The target is an archaeal VapC ribonuclease, a member of a family best known as the toxins of toxin–antitoxin systems. The binding site is a mostly helical surface where leucines and aromatic residues lie among polar and charged side chains.

Target sequence: MAVLIDSNVIISLLIQSEKTQDAKEILLKVTDQPVTILNVIEEVIYVGLSLIYDCRGFKLRDEIRKGLNDQSTFFLNNLRYFIEEFEIKLIYPPDDLNLLFDTITTYRLLPNDALIAATCKHYGIKKIATFDDDFKRVDFLEVIEV

The starting design, a helical minibinder of 64 residues: HLTGKEKKKAKRHKKARKKMKAIQKKISKLRDEPSDGDEDFRAKRSEKLDLFGEFLDYTDQLLE

The predicted pose of the binder on its target:
């Protein structure tokens, strides 16, 4: 069996915050194969860079165009190291637009969360590690929490 | 040419990198060891997470 790892758990582990201890406790409850999708990793990177530079959107784009600072380089290296050493397997979202649209409308999820839920449904994944309470509306998922 | 402050900074960074490498070896060893039941698996996962946290603290020292 597998457990899908959401971006907010990974972010809270890699960037110290009030949620860091909770992220660790959630990961201790993940006894099945941890999996995620590249779209989650993309979100981890965007949010992590946004926190490091303290900006979003066009301002963040302009900062990245200047070249990554040392903190950002360490962050990316630490993310890669975490994925490798904790053996997080990357899986592919289904190429199924109808499933994505149905997931958005049925569970009232933002598109990135709906892609996660649709991926879980496609692979028969029944557990998700996340801080996002919106996944509690998804009837086939068990949310692993503190 | 390094100043006295720059030489002290370089020594702190060298020590931090050495400790980071030692931590990585410990994590790799835990990853490679088979687990003997659920309690052993959880104990190893907890130790790996603690070591990873320590590793992240040393990466912060390299930014100082």
């Amino acid at each position: 069996m597998a457990v899908l790892i959401d971006s907010n758990v990974i972010i809270s582990l890699l960037i110290q915050s009030e949620k860091t201890q909770d992220a660790k406790e959630i990961l201790l409850k993940v006894t099945d194969q941890p999996v995620t999708i590249l779209n989650v990793i993309e979100e981890v990177i965007y949010v992590g860079l946004s926190l490091i530079y303290d900006c979003r959107g066009f301002k963040l784009r302009d900062e990245i165009r200047k070249g990554l600072n040392d903190q950002s380089t360490f962050f990316l290296n630490n993310l890669r190291y975490f994925i490798e050493e904790f053996e997080i397997k990357l899986i592919y979202p289904p190429d199924d637009l109808n499933l994505l649209f149905d997931t958005i409308t049925t569970y009232r999820l933002l598109p990135n969360d709906a892609l996660i839920a649709a991926t879980c449904k496609h692979y028969g994944i029944k557990k998700i590690a996340t801080f996002d309470d919106d996944f509690k509306r998804v009837d086939f998922l068990e949310v692993i929490e503190v | 040419h390094l100043t006295g402050k720059e030489k002290k900074k370089a020594k702190r960074h060298k020590k931090a990198r050495k400790k980071m490498k030692a931590i990585q070896k410990k994590i790799s060893k835990l990853r490679d060891e088979p687990s003997d039941g659920d309690e052993d698996f959880r104990a190893k996962r907890s130790e790996k997470l603690d070591l990873f946290g320590e590793f992240l603290d040393y990466t912060d020292q390299l930014l100082e």

All structures and effects on binding here come from computed models of the complex, not from measurement.

At the start, the binder's second helix supplies most of the interface, covering target residues such as Leu13, Leu14, Leu28, Phe74, Tyr81, Phe82 and Phe86. Its first helix reaches target Tyr81 and Glu85.

Trial 1 changes binder lysine 48 to arginine and threonine 59 to serine, both in the second helix. Lys48 touches target Phe86 and hydrogen-bonds to the Glu85 backbone, while Thr59 hydrogen-bonds to target Asn78. The pair is predicted to improve binding and is kept. Both new residues preserve those contacts, and Arg48 adds a salt bridge to target Glu85. That bridge may explain the gain, though the mutations are not separated here.

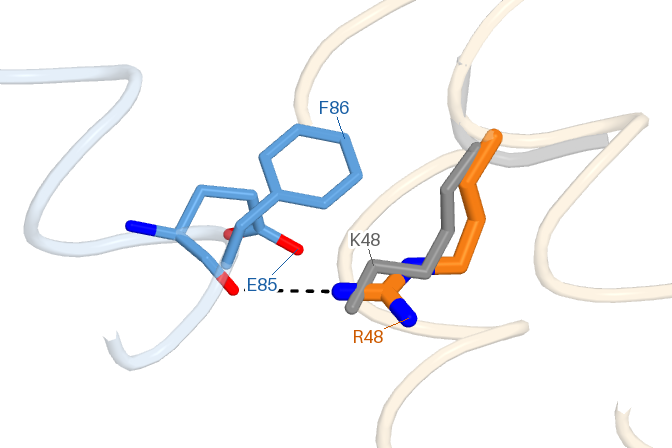
Lysine 48 to arginine beside target Glu85 and Phe86, with the old side chain gray, the new one orange and target residues blue. Throughout, dashed lines are the polar contacts of just the one model drawn; the description keeps to bonds found in a majority of the models.

Trial 2 takes isoleucine 27 to tyrosine and leucine 63 to isoleucine. Ile27, in the first helix, rests on target Glu85; Leu63, near the binder's end, meets target Asp70, Gln71 and Phe74. Predicted affinity decreases sharply, and both are dropped. The binder cannot be placed reliably, so crowding by the tyrosine ring is only a guess.

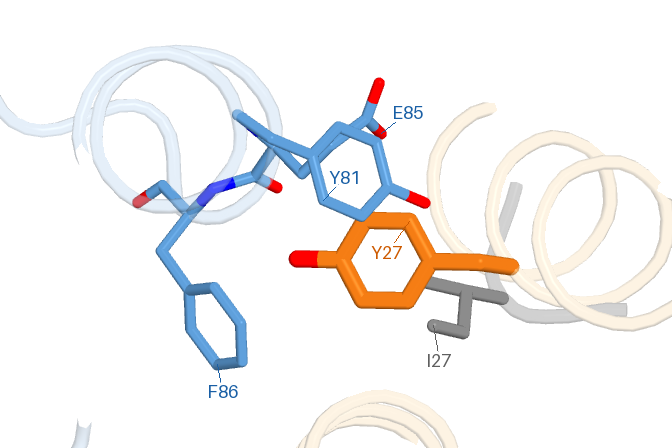
Isoleucine 27 to tyrosine near target Tyr81, Glu85 and Phe86.

Trial 3 mutates serine 46 to methionine and leucine 56 to serine in the second helix. Ser46 touches target Leu28, and Leu56 lies against target Leu14 and Asn78. This is expected to hurt badly and is set aside. Met46 keeps its neighbor, while Ser56 trades packing for a hydrogen bond to the target's Leu14 backbone, probably poor compensation for the lost nonpolar surface.

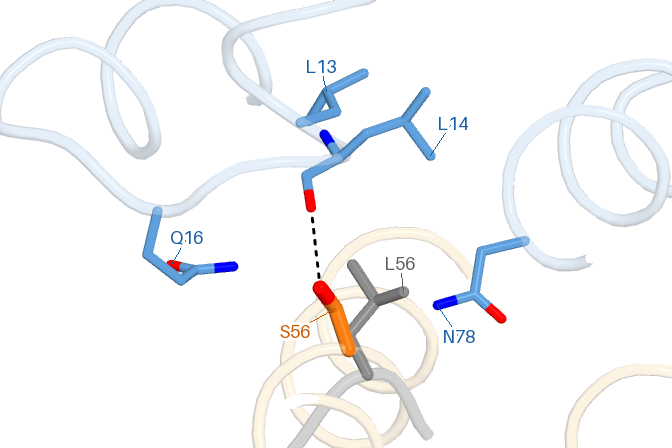
Leucine 56 to serine near target Leu13, Leu14 and Asn78.

Trial 4 makes one mutation, isoleucine 27 to methionine, at the contact with target Glu85. Predicted affinity increases, and Met27 joins the best design so far. It touches target Phe86 as well as Glu85, suggesting that a longer, flexible chain reaches an aromatic surface that isoleucine misses.

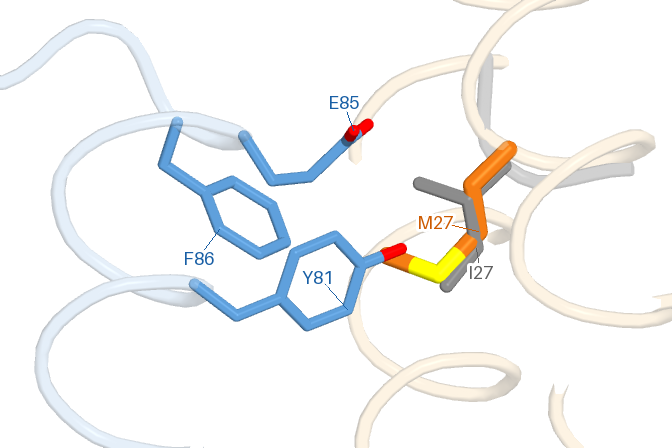
Isoleucine 27 to methionine near target Tyr81, Glu85 and Phe86.

Trial 5 combines arginine 31 to glutamate with phenylalanine 52 to valine. In the first helix, Arg31 forms a salt bridge with target Glu85 and touches Glu87. In the second, Phe52 sits among target Leu13, Leu14, Tyr81, Phe82 and Phe86. The pair is predicted to be very harmful and is rejected. No dependable model of the complex emerges, but charge repulsion and an underfilled hydrophobic pocket are both plausible.

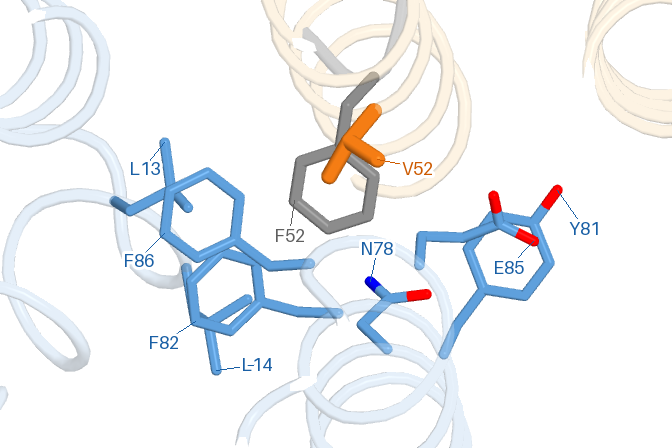
Phenylalanine 52 to valine among target Leu13, Leu14, Tyr81, Phe82 and Phe86.

Trial 6 changes glutamine 24 to glutamate where the first helix leans on target Tyr81. The mutation is predicted to be harmless but offers no gain, so it is not kept. Glu24 touches the same ring, as suits a side chain of nearly identical shape.

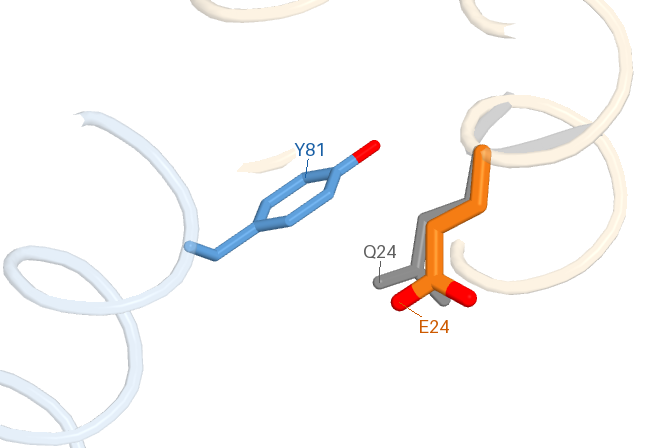
Glutamine 24 to glutamate beside target Tyr81.

Trial 7 brings together lysine 18 to alanine, glutamine 24 to methionine, methionine 27 to isoleucine and serine 59 to threonine. Lys18 has no consistent partner; the others meet target Tyr81, the Glu85–Phe86 pair and Asn78, respectively. The set is predicted to impair binding and is discarded. Met24 adds contact with target Glu85, but Ile27 misses target Phe86, Thr59 makes no hydrogen bond, and binder Arg48 loses its salt bridge. Any of these losses could contribute.

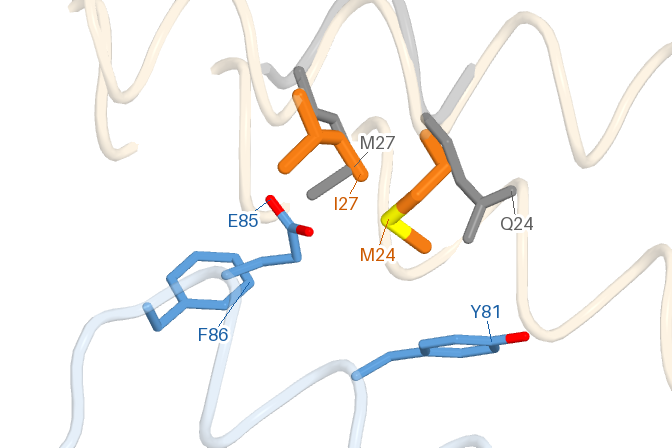
Methionine 27 to isoleucine and glutamine 24 to methionine near target Tyr81, Glu85 and Phe86.

Trial 8 tests glutamine 24 to lysine, serine 46 to alanine, phenylalanine 55 to leucine and serine 59 to arginine. Gln24 and Phe55 touch target Tyr81, Ser46 grazes target Leu28, and Ser59 hydrogen-bonds to target Asn78. Predicted affinity decreases greatly, and none is kept. All four positions retain their partners, and Arg59 adds target Phe74, so the contacts do not explain the drop.

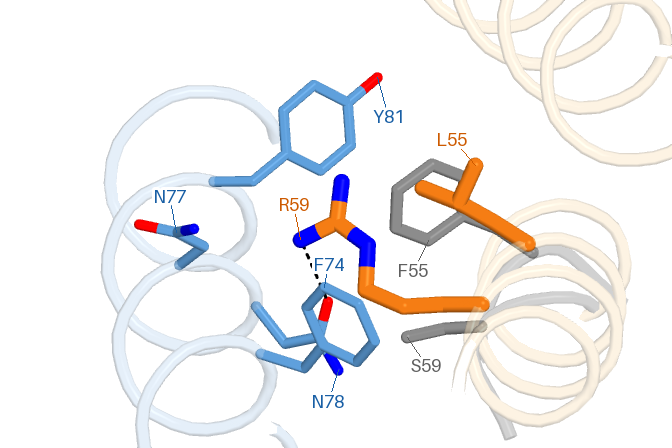
Serine 59 to arginine and phenylalanine 55 to leucine near target Phe74, Asn78 and Tyr81.

Trial 9 changes serine 28 to alanine and serine 59 to threonine. The first only brushes target Glu85, and the second hydrogen-bonds to target Asn78. Predicted affinity is essentially unchanged, and both serines stay. Ala28 remains peripheral and Thr59 keeps the hydrogen bond, so either small hydroxyl side chain seems able to serve at 59.

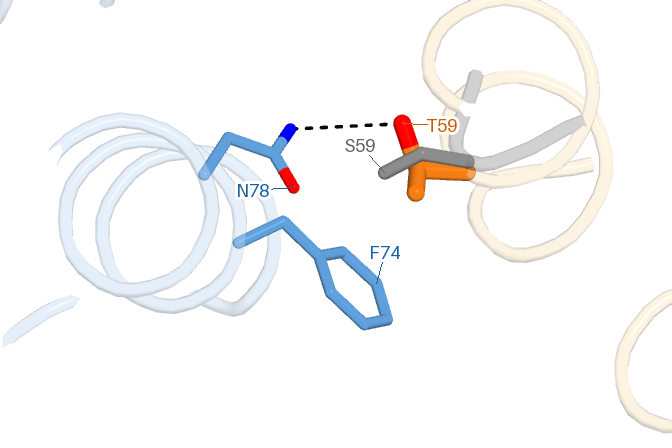
Serine 59 to threonine beside target Phe74 and Asn78.

Trial 10 introduces glutamine 24 to histidine, methionine 27 to valine, arginine 31 to alanine and phenylalanine 52 to tyrosine. The first three together cover target Tyr81 and Glu85 through Glu87, while Phe52 occupies the hydrophobic pocket. The combination is expected to hurt severely and is dropped. His24 shifts to target Glu85, Val27 misses target Phe86, and both salt bridges to Glu85 vanish. Tyr52 hydrogen-bonds to the target's Asn78 backbone but leaves Tyr81. Lost charge pairing and a hydroxyl in nonpolar surroundings may both be costly.

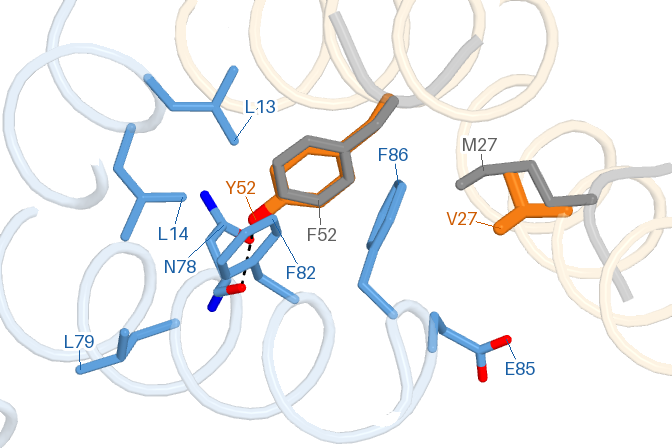
Phenylalanine 52 to tyrosine and methionine 27 to valine near target Asn78, Phe82, Glu85 and Phe86.

Trial 11 mutates arginine 48 to tyrosine. Arg48 engages both the backbone and the charge of target Glu85, and touches Phe86. This single mutation is predicted to impair binding greatly, so arginine stays. Tyr48 packs against both target residues and hydrogen-bonds to their backbones, but cannot form a salt bridge. Binder Met27 and Leu49 also lose target Phe86, suggesting that the ring disturbs neighboring packing.

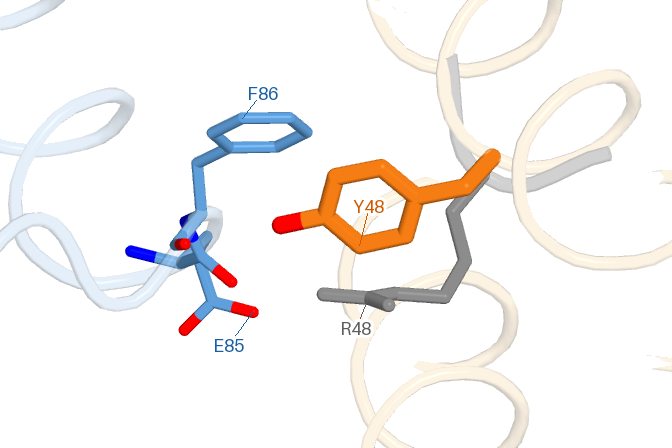
Arginine 48 to tyrosine beside target Glu85 and Phe86.

Trial 12 combines alanine 10 to glutamate, glutamine 24 to glutamate, phenylalanine 41 to leucine and arginine 45 to methionine. Ala10 and Phe41 lack stable contacts, Gln24 touches target Tyr81, and Arg45, in the second helix, hydrogen-bonds to the target's Val30 backbone. The set is predicted to be helpful, and all four carry forward. Met45 settles against target Leu28 and Phe86, while contacts at the other three positions are unchanged. Target Lys24 gains packing from binder Leu49 and a salt bridge from binder Asp50. A nonpolar chain may suit this patch, although no mutation can take sole credit.

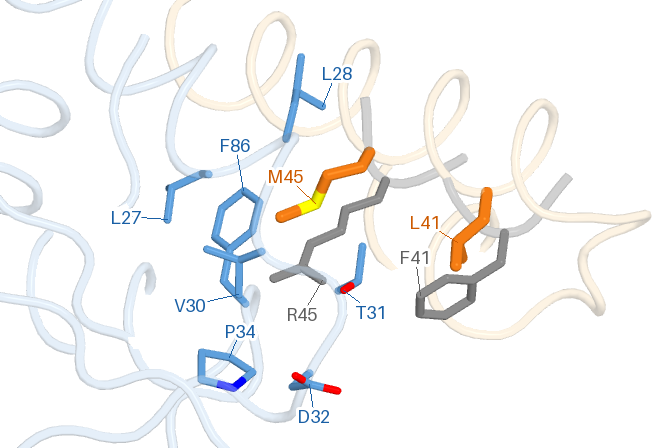
Arginine 45 to methionine and phenylalanine 41 to leucine near target Leu28, Val30, Thr31 and Phe86.

Trial 13 tests glutamate 24 to leucine, leucine 49 to serine, phenylalanine 52 to tyrosine and leucine 56 to isoleucine. Glu24 touches target Tyr81, Leu49 covers target Lys24, Leu27, Leu28 and Phe86, Phe52 fills the pocket, and Leu56 meets target Leu14 and Asn78. Predicted affinity decreases steeply, and the best design so far stands. The binder's placement is uncertain, perhaps because three central hydrophobic residues change at once.

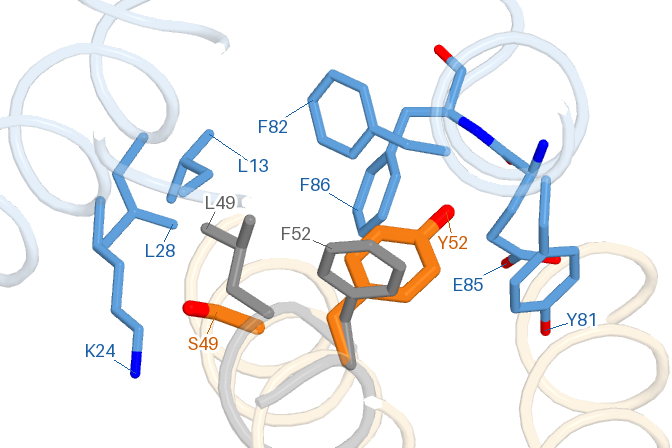
Phenylalanine 52 to tyrosine and leucine 49 to serine, overlaid on the earlier design's pose near target Leu28, Phe82 and Phe86.

Trial 14 takes serine 35 to threonine and serine 46 to lysine. Ser35 lies in a loop without a lasting target contact, and Ser46 touches target Leu28. The pair is predicted to be neutral and is not adopted. Thr35 stays free and Lys46 keeps the same partner, suggesting tolerant positions.

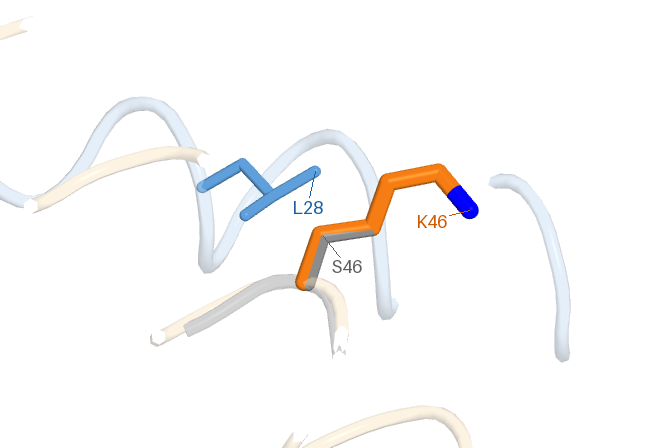
Serine 46 to lysine beside target Leu28.

Trial 15 changes arginine 48 to lysine, at target Glu85 and Phe86, and leucine 62 to isoleucine, at target Phe74. The pair is expected to hurt and is rejected. Ile62 keeps its contact. Lys48 retains the backbone hydrogen bond but not the salt bridge, and binder Asp50 loses its bridge to target Lys24. Positive charge alone seems insufficient at 48, where arginine's reach may matter.

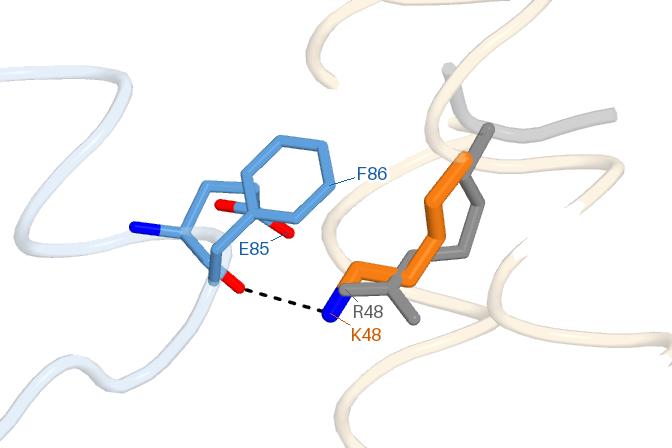
Arginine 48 to lysine beside target Glu85 and Phe86.

Trial 16 makes four mutations along the second helix: leucine 49 to threonine, phenylalanine 52 to leucine, serine 59 to alanine and leucine 63 to phenylalanine. The old residues span the target from Leu28 through the pocket to Asn78 and Phe74. The mutations are predicted to be highly harmful and are discarded. No trustworthy arrangement is found, so thinner packing at 49 and 52 is just one possible cause.

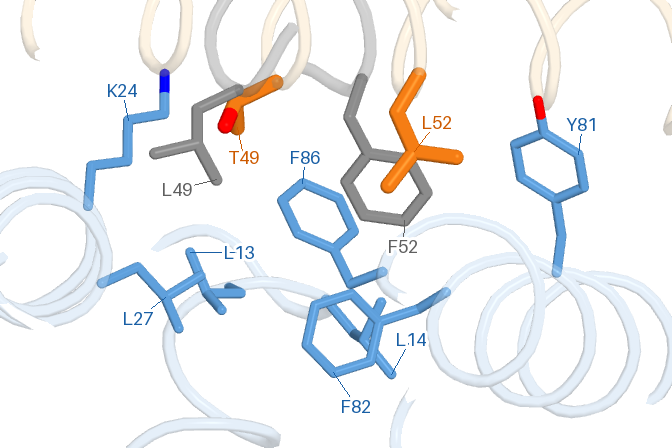
Phenylalanine 52 to leucine and leucine 49 to threonine near target Leu14, Leu27, Phe82 and Phe86.

Trial 17 pairs arginine 31 to threonine with phenylalanine 55 to isoleucine. Arg31 bridges to target Glu85 and touches Glu87, and Phe55 rests on target Tyr81. A large decrease in predicted affinity rules the pair out. Thr31 hydrogen-bonds to target Glu85 and Ile55 keeps its partner, but the salt bridges from binder positions 31, 48 and 50 all disappear. Weaker charge pairing is a likely cause, and the missing aromatic ring may add to it.

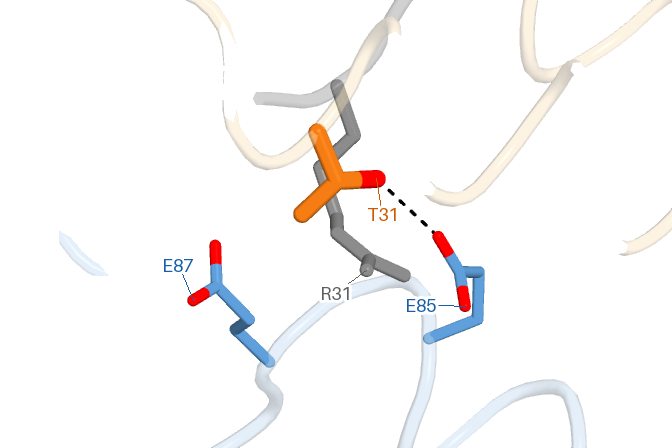
Arginine 31 to threonine beside target Glu85 and Glu87.

Trial 18 changes leucine 63 to valine, opposite target Asp70, Gln71 and Phe74. Predicted affinity holds about level, and leucine is retained. Val63 gives up only target Asp70, which suggests that this outer contact matters little.

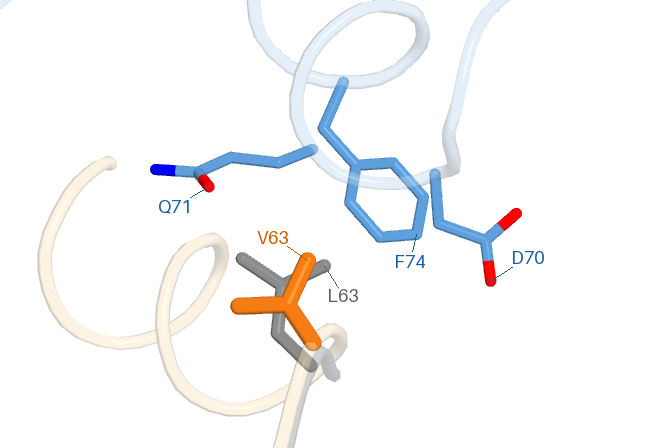
Leucine 63 to valine near target Asp70, Gln71 and Phe74.

Trial 19 mutates arginine 48 to valine, at target Glu85 and Phe86, and leucine 62 to methionine, at target Phe74. This is predicted to impair binding severely and is not kept. Both new residues touch their target phenylalanines, but Val48 leaves target Glu85 entirely, and binder Asp50 loses its salt bridge. A short nonpolar chain probably cannot make up for arginine's polar bonds.

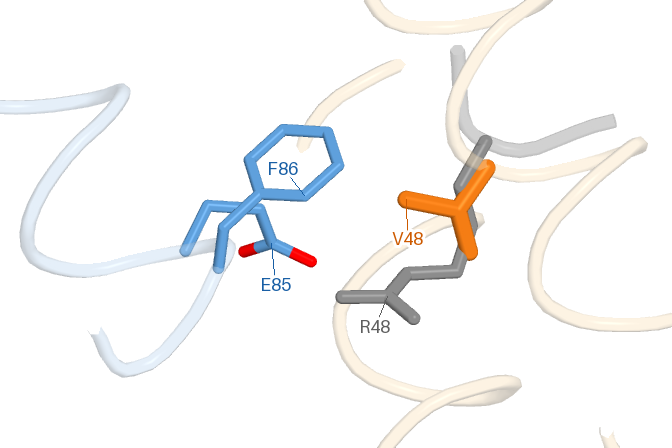
Arginine 48 to valine beside target Glu85 and Phe86.

The best design overall comes from trial 12. It has a confidently modelled interface and is predicted to bind far better than the start, from which it differs by Glu10, Glu24, Met27, Leu41, Met45, Arg48 and Ser59.

Final sequence: HLTGKEKKKEKRHKKARKKMKAIEKKMSKLRDEPSDGDEDLRAKMSERLDLFGEFLDYSDQLLE

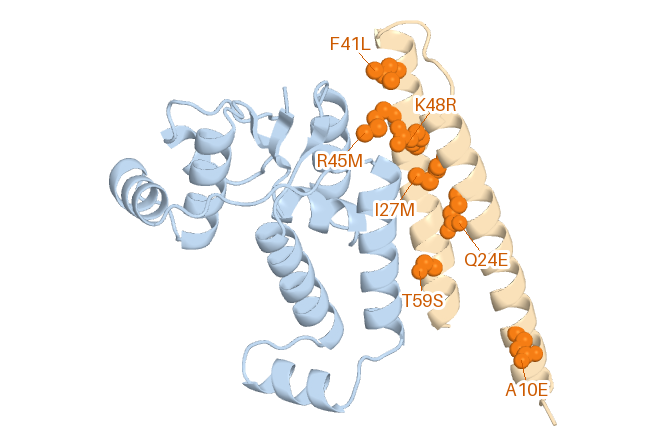
The whole final complex, with the target pale blue, the binder pale orange and side chains that differ from the start as orange spheres.

The predictions favor a binder with a hydrophobic stripe along its second helix: Leu49 on target Leu27 and Leu28, Phe52 among target Leu14, Tyr81, Phe82 and Phe86, Phe55 on target Tyr81, and Leu56 on target Leu14. Designs with smaller or more polar residues there are all predicted to bind much worse, though each carries other mutations too. Beside the stripe, the predictions favor arginines at binder positions 31 and 48, both paired with target Glu85. Replacing either is best avoided, with the firmest evidence at 48.

Flexible nonpolar chains reaching target Phe86 are also favored: methionine at binder position 27, which is predicted to help on its own, and less certainly at 45. Binder position 59 suits serine or threonine facing target Asn78, and Asp50 offers a partner for target Lys24. Binder positions 28, 35, 46 and 63 appear to leave some freedom, as does the choice of glutamine or glutamate at 24.